# Minibinder mutations against a pyridoxamine 5'-phosphate oxidase-related protein

The target is a pyridoxamine 5'-phosphate oxidase-related FMN-binding protein from the Terrabacteria group.

Target sequence: MPEQERPSQRSEPKVTRPRMPVDYGIHPLEAGGLIPWSTVTDQLVNARNYWAVTTGQGRPHAMPVWAIWLDGALYFSTDRASRKSRNLATNPEIVMHLESGDDVVILEGTAEEITDPELLARFADAHEAKYQIRPVTDGSAPIYGLRPRVVHAWLEQDFSRTATSWRFDRSG

Starting minibinder: DDDDDDDEELEDELSMLMDMMYFGLQNYILRLKQSGVPLSNEDVRDMFRDMRRRYYEYRAMRLAAAQ

Folding the sequences together gives this model.
């Protein structure tokens, strides 16, 4: 498993174990078991489909999307007429998560539409390499990025020991 | 208030349709390429334009029928 971090990383996140009931499956002498961040980034790179959950001003909407993990953020393209795009126009809060309910990765944060030509080109190149489809980057269709505020992950076979949270501090 | 919900339900339906058409087309194109069908970047772009055209024609029909 690769242990090298991506070159363009922001400040080190605060890594914690979720608070659990007393004596819930974890011994004091075995304080380890937290998931390495590289395990999560490998899953984020290699997944085919990602669930995106948006709300706008109303009901939650969930839809699978194709996405690219790049420089600490998860990027996806869509059409401006899509429900997720309409929702994000009024409420940028988003949850994205991988497919498995067993080996889980959940990202929480806000979505931002990307307009930087250099970043759009890198997204298009990675998207074409991964999915064999080059997305349009001329502004006619939105490309959103989620730089997560919080990530949660765990492994089914050892939930209580592996459950791990990363909180990212964008300001500092 | 229920009448406002009906308008929101139609828009929710139509916008969800775009989600489905977009994602469905992506998967369809990938399946074609993996099976050996030669599709250029221009071919793919044209397929998305056609999908969007069909969506907006259908959307206009649905909105007119709801008047």
């Amino acid at each position: 498993m690769p242990e090298q971090e991506r070159p363009s990383q922001r400040s080190e996140p605060k890594v914690t174990r979720p608070r659990m009931p007393v004596d819930y499956g974890i011994h004091p002498l075995e304080a380890g078991g937290l998931i390495p961040w590289s395990t999560v980034t490998d899953q984020l790179v290699n997944a085919r489909n990602y669930w995106a959950v948006t709300t706008g001003q109303g009901r939650p909407h969930a839809m699978p999307v194709w996405a690219i993990w790049l420089d600490g953020a998860l990027y996806f393209s869509t059409d401006r007429a899509s429900r997720k795009s309409r929702n994000l126009a009024t409420n940028p809060e988003i949850v994205m998560h991988l497919e498995s309910g067993d080996d889980v990765v959940i990202l929480e944060g806000t979505a931002e539409e990307i307009t930087d030509p250099e970043l759009l080109a890198r997204f298009a190149d990675a998207h074409e390499a991964k999915y064999q489809i080059r997305p349009v980057t001329d502004g006619s269709a939105p490309i959103y990025g989620l730089r997560p505020r919080v990530v949660h992950a765990w492994l089914e076979q050892d939930f209580s020991r592996t459950a791990t949270s990363w909180r990212f501090d964008r300001s500092g | 208030d229920d009448d406002d919900d009906d308008d929101e339900e139609l828009e929710d339906e139509l916008s969800m349709l775009m989600d489905m058409m977009y994602f469905g087309l992506q998967n369809y194109i990938l399946r074609l390429k993996q099976s050996g069908v030669p599709l250029s970047n221009e071919d793919v772009r044209d397929m998305f334009r056609d999908m969007r055209r069909r969506y907006y024609e259908y959307r206009a029909m649905r909105l007119a029928a709801a008047q």

All structures and binding outcomes here are computed predictions, not measurements.

## Phe48→Thr

How does Phe48→Thr change binding?

It is predicted to erode binding. Phe48, in the binder's second helix, only grazes target Ile133, and threonine makes no steady contact. Binder Asp12 also loses its salt bridge to target Arg59. The ring may help support the binder's own fold.

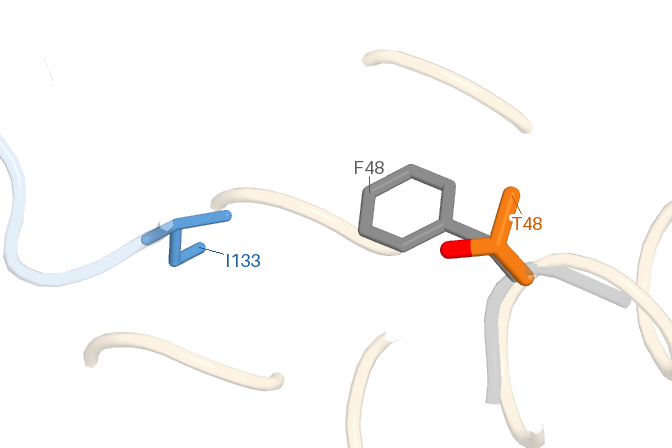
Phe48→Thr near target Ile133, with the old side chain gray, the new one orange and the target's residues blue. Only one of the repeated predictions is pictured each time, with dashes for its possible hydrogen bonds; the discussion ignores those that don't recur across predictions.

## Gln34→Ile

Does Gln34→Ile improve binding, or is it a liability?

Neither, by prediction. Both side chains merely brush target Gln132 from the first helix. The Asp12 bridge to target Arg59 disappears here too, so that loss probably does not explain the previous step.

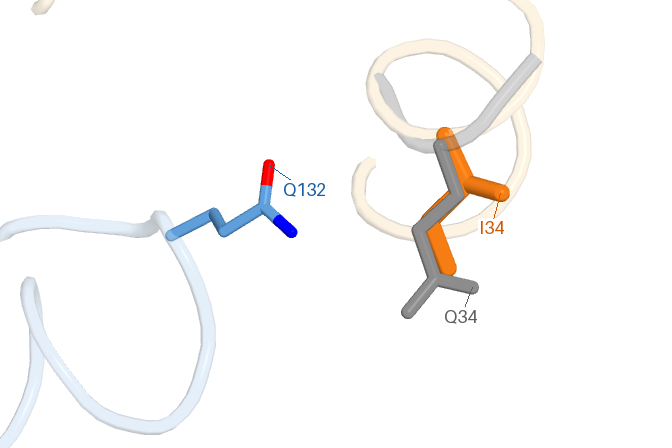
Gln34→Ile beside target Gln132.

## Glu9→Trp

Is Glu9→Trp expected to enhance or reduce affinity?

It is expected to do neither. Tryptophan gives up a salt bridge to target Arg59 and hardly reaches that residue. Binder Glu8 takes over the pairing, which may compensate.

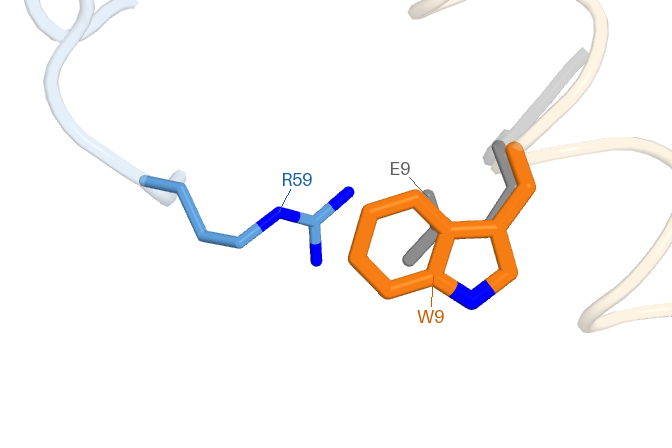
Glu9→Trp beside target Arg59.

## Tyr22→Ser

What does Tyr22→Ser do to binding?

It erodes predicted binding. Tyr22, in the first helix, lies against target Ser77, Thr78 and Asp79 and hydrogen-bonds to Ser77. The much shorter serine only skims Asp79, and binder Phe23 and Asn27 lose contact with target Trp66. Bulk here seems to help seat the helix.

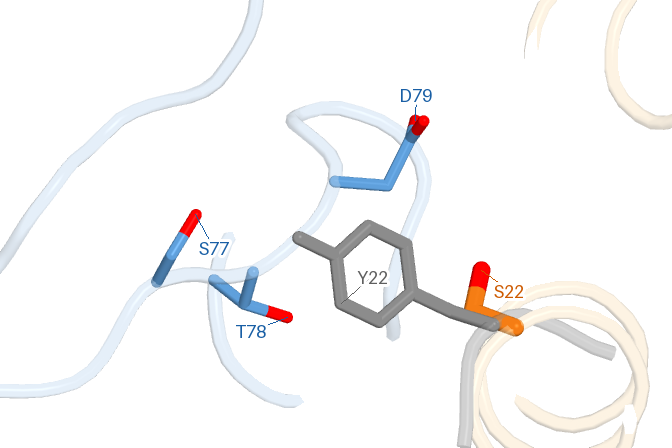
Tyr22→Ser with target Ser77, Thr78 and Asp79.

## Met16→Ser

Is Met16→Ser an improvement or a liability?

It is a predicted improvement, and this design becomes the incumbent. Methionine rests on target His61 and Met63, whereas serine hydrogen-bonds to target Arg83. Binder Met20 now meets Met63, Asp19 trades its hydrogen bond with His61 for packing, and Asp12 loses its bridge to target Arg59. A small polar side chain may let the first helix settle more comfortably.

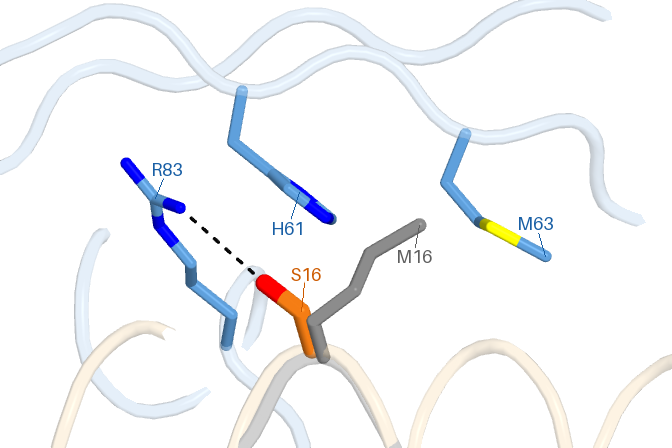
Met16→Ser with target His61, Met63 and Arg83.

## Ser15→Gly

Should Ser15→Gly raise or lower affinity?

Neither is expected. Ser15 and binder Asp19 both stop packing against target Arg83, but position 15 keeps its hydrogen bond to that residue. The bond joins the two backbones, so it needs no side chain.

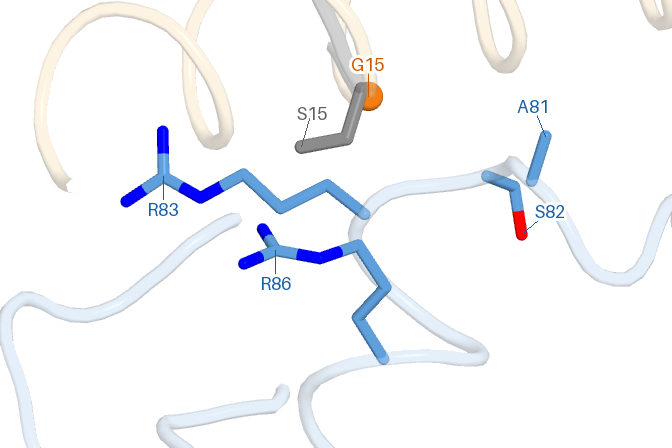
Ser15→Gly near target Ala81, Ser82, Arg83 and Arg86.

## Glu11→Gln

How does Glu11→Gln affect binding?

It leaves predicted binding about as it is. Glu11 lies against target Arg86 and forms a salt bridge with it, while uncharged glutamine scarcely makes contact. Binder Asp12 picks up the bridge, perhaps covering the loss.

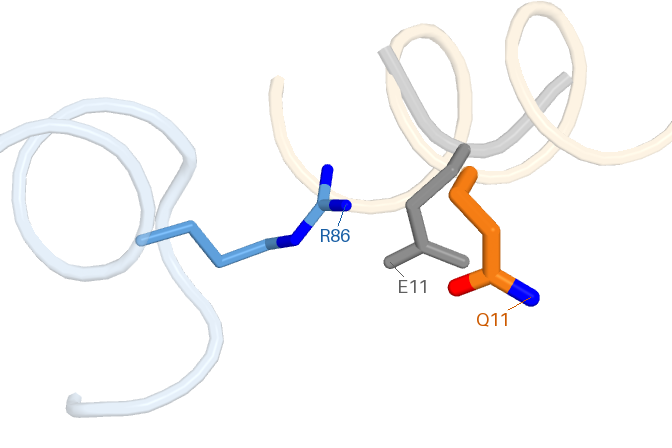
Glu11→Gln beside target Arg86.

## Arg52→Glu

Does Arg52→Glu help binding or hurt it?

The prediction is roughly neutral. Arg52, in the second helix, forms a salt bridge with target Asp79. Glutamate still touches Asp79 but puts like charges together, which would ordinarily be unfavorable. The contacts do not explain this tolerance.

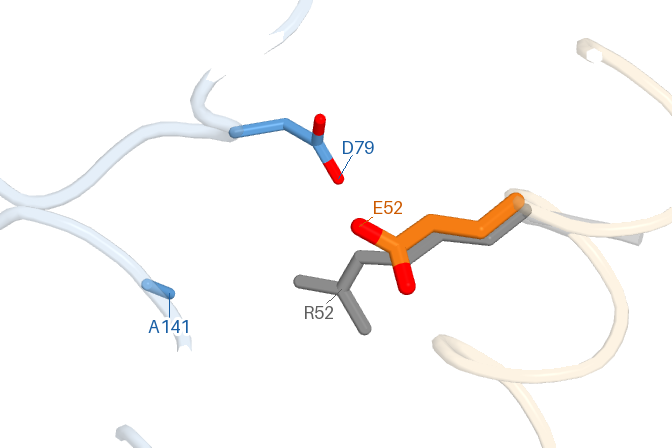
Arg52→Glu near target Asp79 and Ala141.

## Met20→Glu

Is Met20→Glu expected to be affinity-enhancing or affinity-reducing?

It is expected to be enhancing, and it joins Ser16 in the incumbent. Both side chains lie against target Met63, so the contacts offer no explanation. A negative charge may suit a target surface with several basic residues, although no new salt bridge appears.

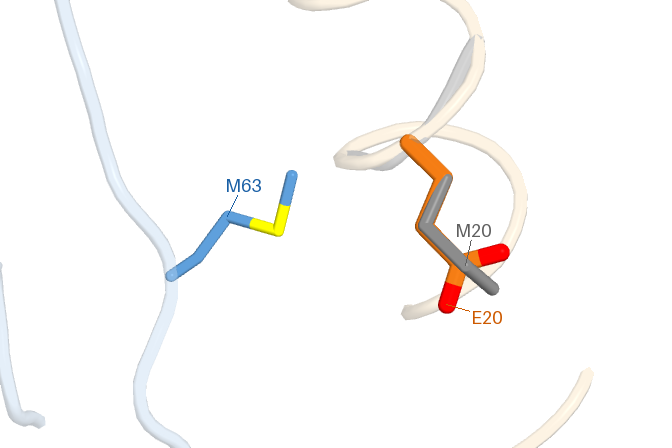
Met20→Glu beside target Met63.

## Met18→Gln

How does binding respond to Met18→Gln?

It weakens in the prediction. Met18 packs against the target loop at Asp79, Ala81 and Ser82. Glutamine keeps those contacts and adds a hydrogen bond to Asp79, but that bond may not repay the cost of drawing a polar group out of water.

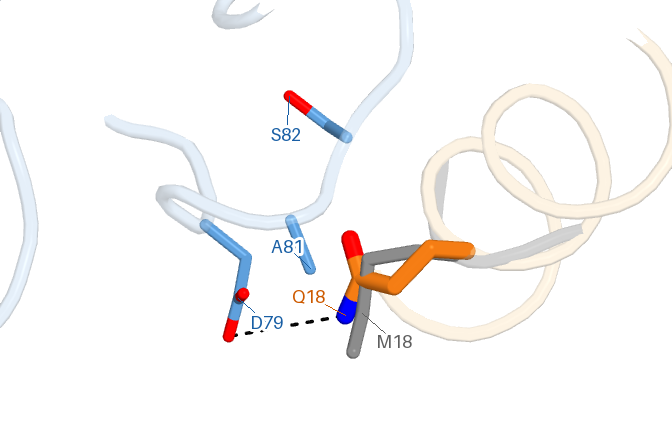
Met18→Gln with target Asp79, Ala81 and Ser82.

## Tyr22→Phe

Is Tyr22→Phe a gain or a liability?

Neither; predicted binding hardly moves. Phenylalanine loses the hydrogen bond to target Ser77, but still covers Ser77, Thr78 and Asp79 and also reaches Ala141. Set beside the serine result, this suggests that the ring matters more than the hydroxyl.

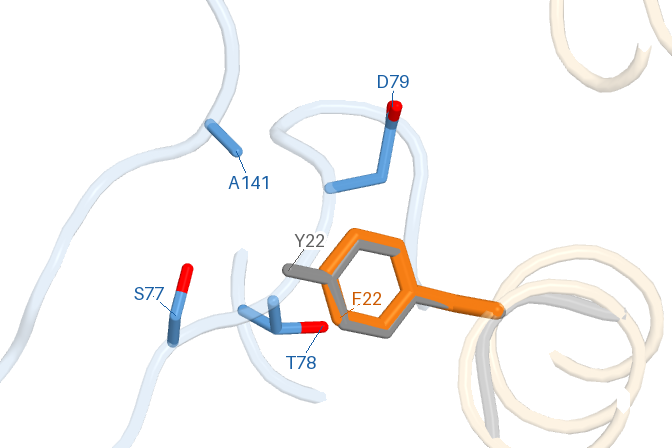
Tyr22→Phe with target Ser77, Thr78, Asp79 and Ala141.

## Glu11→Leu

Would Glu11→Leu enhance affinity or reduce it?

It is expected to do neither. Leucine stays against target Arg86 without a salt bridge, and binder Glu8 supplies one instead. As with glutamine, a neighboring acid appears able to stand in.

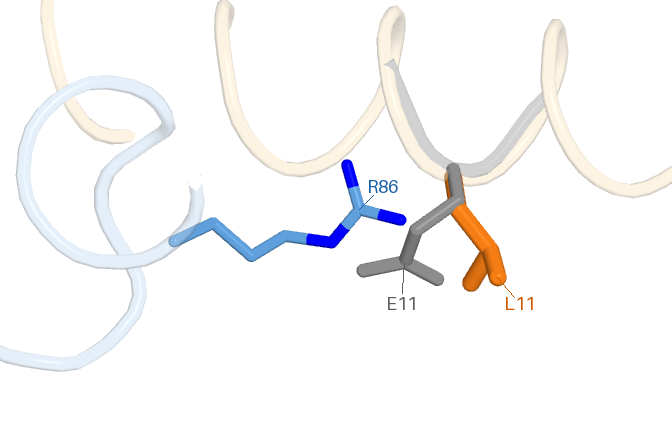
Glu11→Leu beside target Arg86.

## Glu8→Ala

What effect does Glu8→Ala have on binding?

It leaves modelled binding much the same. Neither side chain has a steady target contact. With Glu11 still in place in the incumbent, Glu8 is presumably spare.

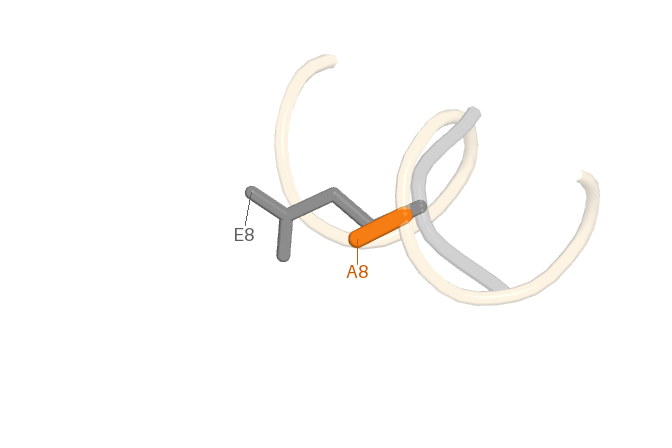
Glu8→Ala, with no target residue close enough to be drawn.

## Phe23→Ile

Does Phe23→Ile improve binding, or is it a liability?

It is a predicted liability. Phe23 spans target Met63, Pro64, Val65 and Trp66, while isoleucine reaches only Pro64. Binder Asn27 also slips off Trp66, and Glu11 loses its packing and salt bridge with target Arg86. A branched side chain apparently cannot cover this hydrophobic stretch as a broad ring does.

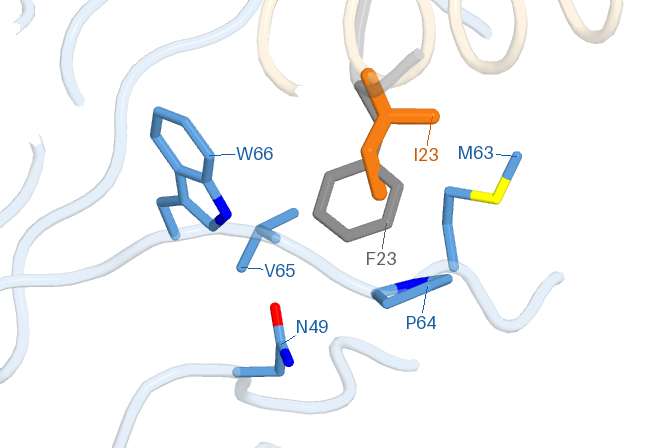
Phe23→Ile near target Asn49, Met63, Pro64, Val65 and Trp66.

## Ser16→Met

Is Ser16→Met expected to strengthen or weaken affinity?

It is expected to weaken it. The restored methionine contacts target His61 but gives up the hydrogen bond to Arg83. Binder Asp19 regains its hydrogen bond to His61 and loses one to the backbone of target Lys84, while Glu20 leaves target Met63. Serine is thus favored with either methionine or glutamate at position 20.

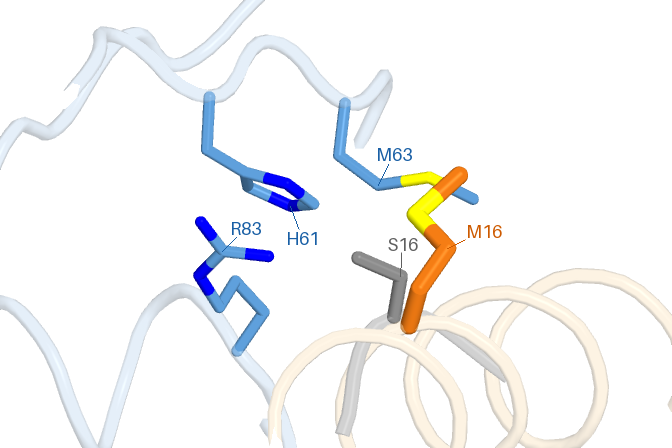
Ser16→Met with target His61, Met63 and Arg83.

## Ile29→Val

How does Ile29→Val change binding?

Predicted binding stays about level. Valine is one carbon smaller but still meets target Ile133, which seems to be enough for this hydrophobic contact.

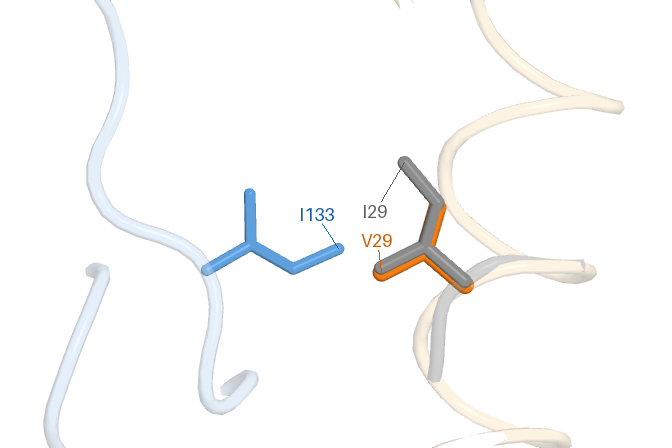
Ile29→Val beside target Ile133.

## Glu20→Leu

Is Glu20→Leu a benefit or a liability?

It is a liability in the prediction. Leucine touches target Met63 just as glutamate does. Both hydrophobic residues tried here fare worse than glutamate, which points to charge or polarity, though the contacts cannot confirm it.

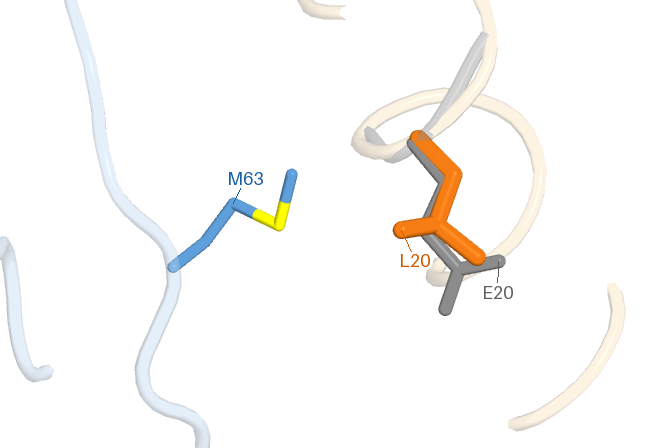
Glu20→Leu beside target Met63.

## Ser15→Gly with Glu20 present

Should Ser15→Gly enhance or reduce affinity now that the incumbent carries Glu20?

Again, neither is expected. Glycine drops the packing against target Arg83 and keeps the backbone hydrogen bond, which appears to be this position's main contribution.

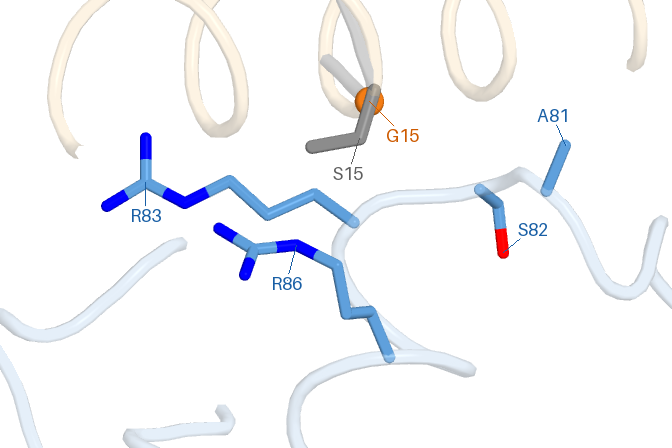
Ser15→Gly near target Ala81, Ser82, Arg83 and Arg86.

## Met18→Tyr

What does Met18→Tyr do to binding?

It erodes computed binding. Like glutamine, tyrosine keeps contact with target Asp79, Ala81 and Ser82 and adds a hydrogen bond to Asp79. Binder Glu11 loses its hold on target Arg86, which pairs with Glu8 instead, and Asp19 loses its bond to the backbone of target Lys84. Flexible, nonpolar methionine may fit this loop better than either replacement.

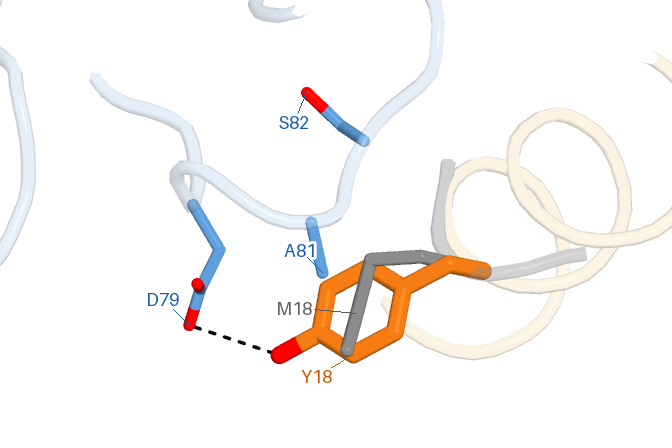
Met18→Tyr with target Asp79, Ala81 and Ser82.

## The resulting design

The best design carries Met16→Ser + Met20→Glu. It is predicted to bind far better than the starting design, and its modelled interface is confident.

Final minibinder: DDDDDDDEELEDELSSLMDEMYFGLQNYILRLKQSGVPLSNEDVRDMFRDMRRRYYEYRAMRLAAAQ

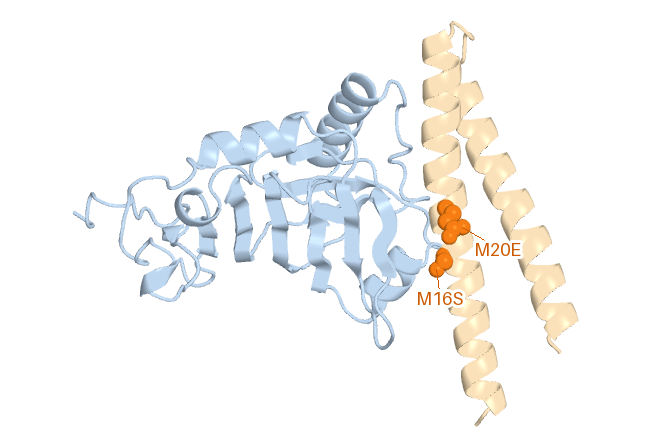
The whole final complex, with the target pale blue, the binder pale orange and the side chains that differ from the start as orange spheres.

## What does this target want from a binder?

The predictions favor an interface carried mainly by the first helix. Binder position 22 wants an aromatic ring, tyrosine or phenylalanine, over target Ser77 to Asp79. Position 23 prefers phenylalanine across target Met63 to Trp66, and position 18 prefers methionine against target Asp79, Ala81 and Ser82. Small, polar serine is favored at 16, bonding to target Arg83, and glutamate at 20, beside target Met63. Binder Asp19 also makes close polar contacts with target Arg83 and Lys84, but no step tests it.

Binder positions 8, 9, 11, 15, 29, 34 and 52 tolerate the single mutations tried, and individual salt bridges to target Arg59, Arg86 and Asp79 look dispensable. The predictions argue against removing the rings at 22, 23 or 48, placing methionine at 16 or a hydrophobic residue at 20, and giving up Met18 for an extra hydrogen bond.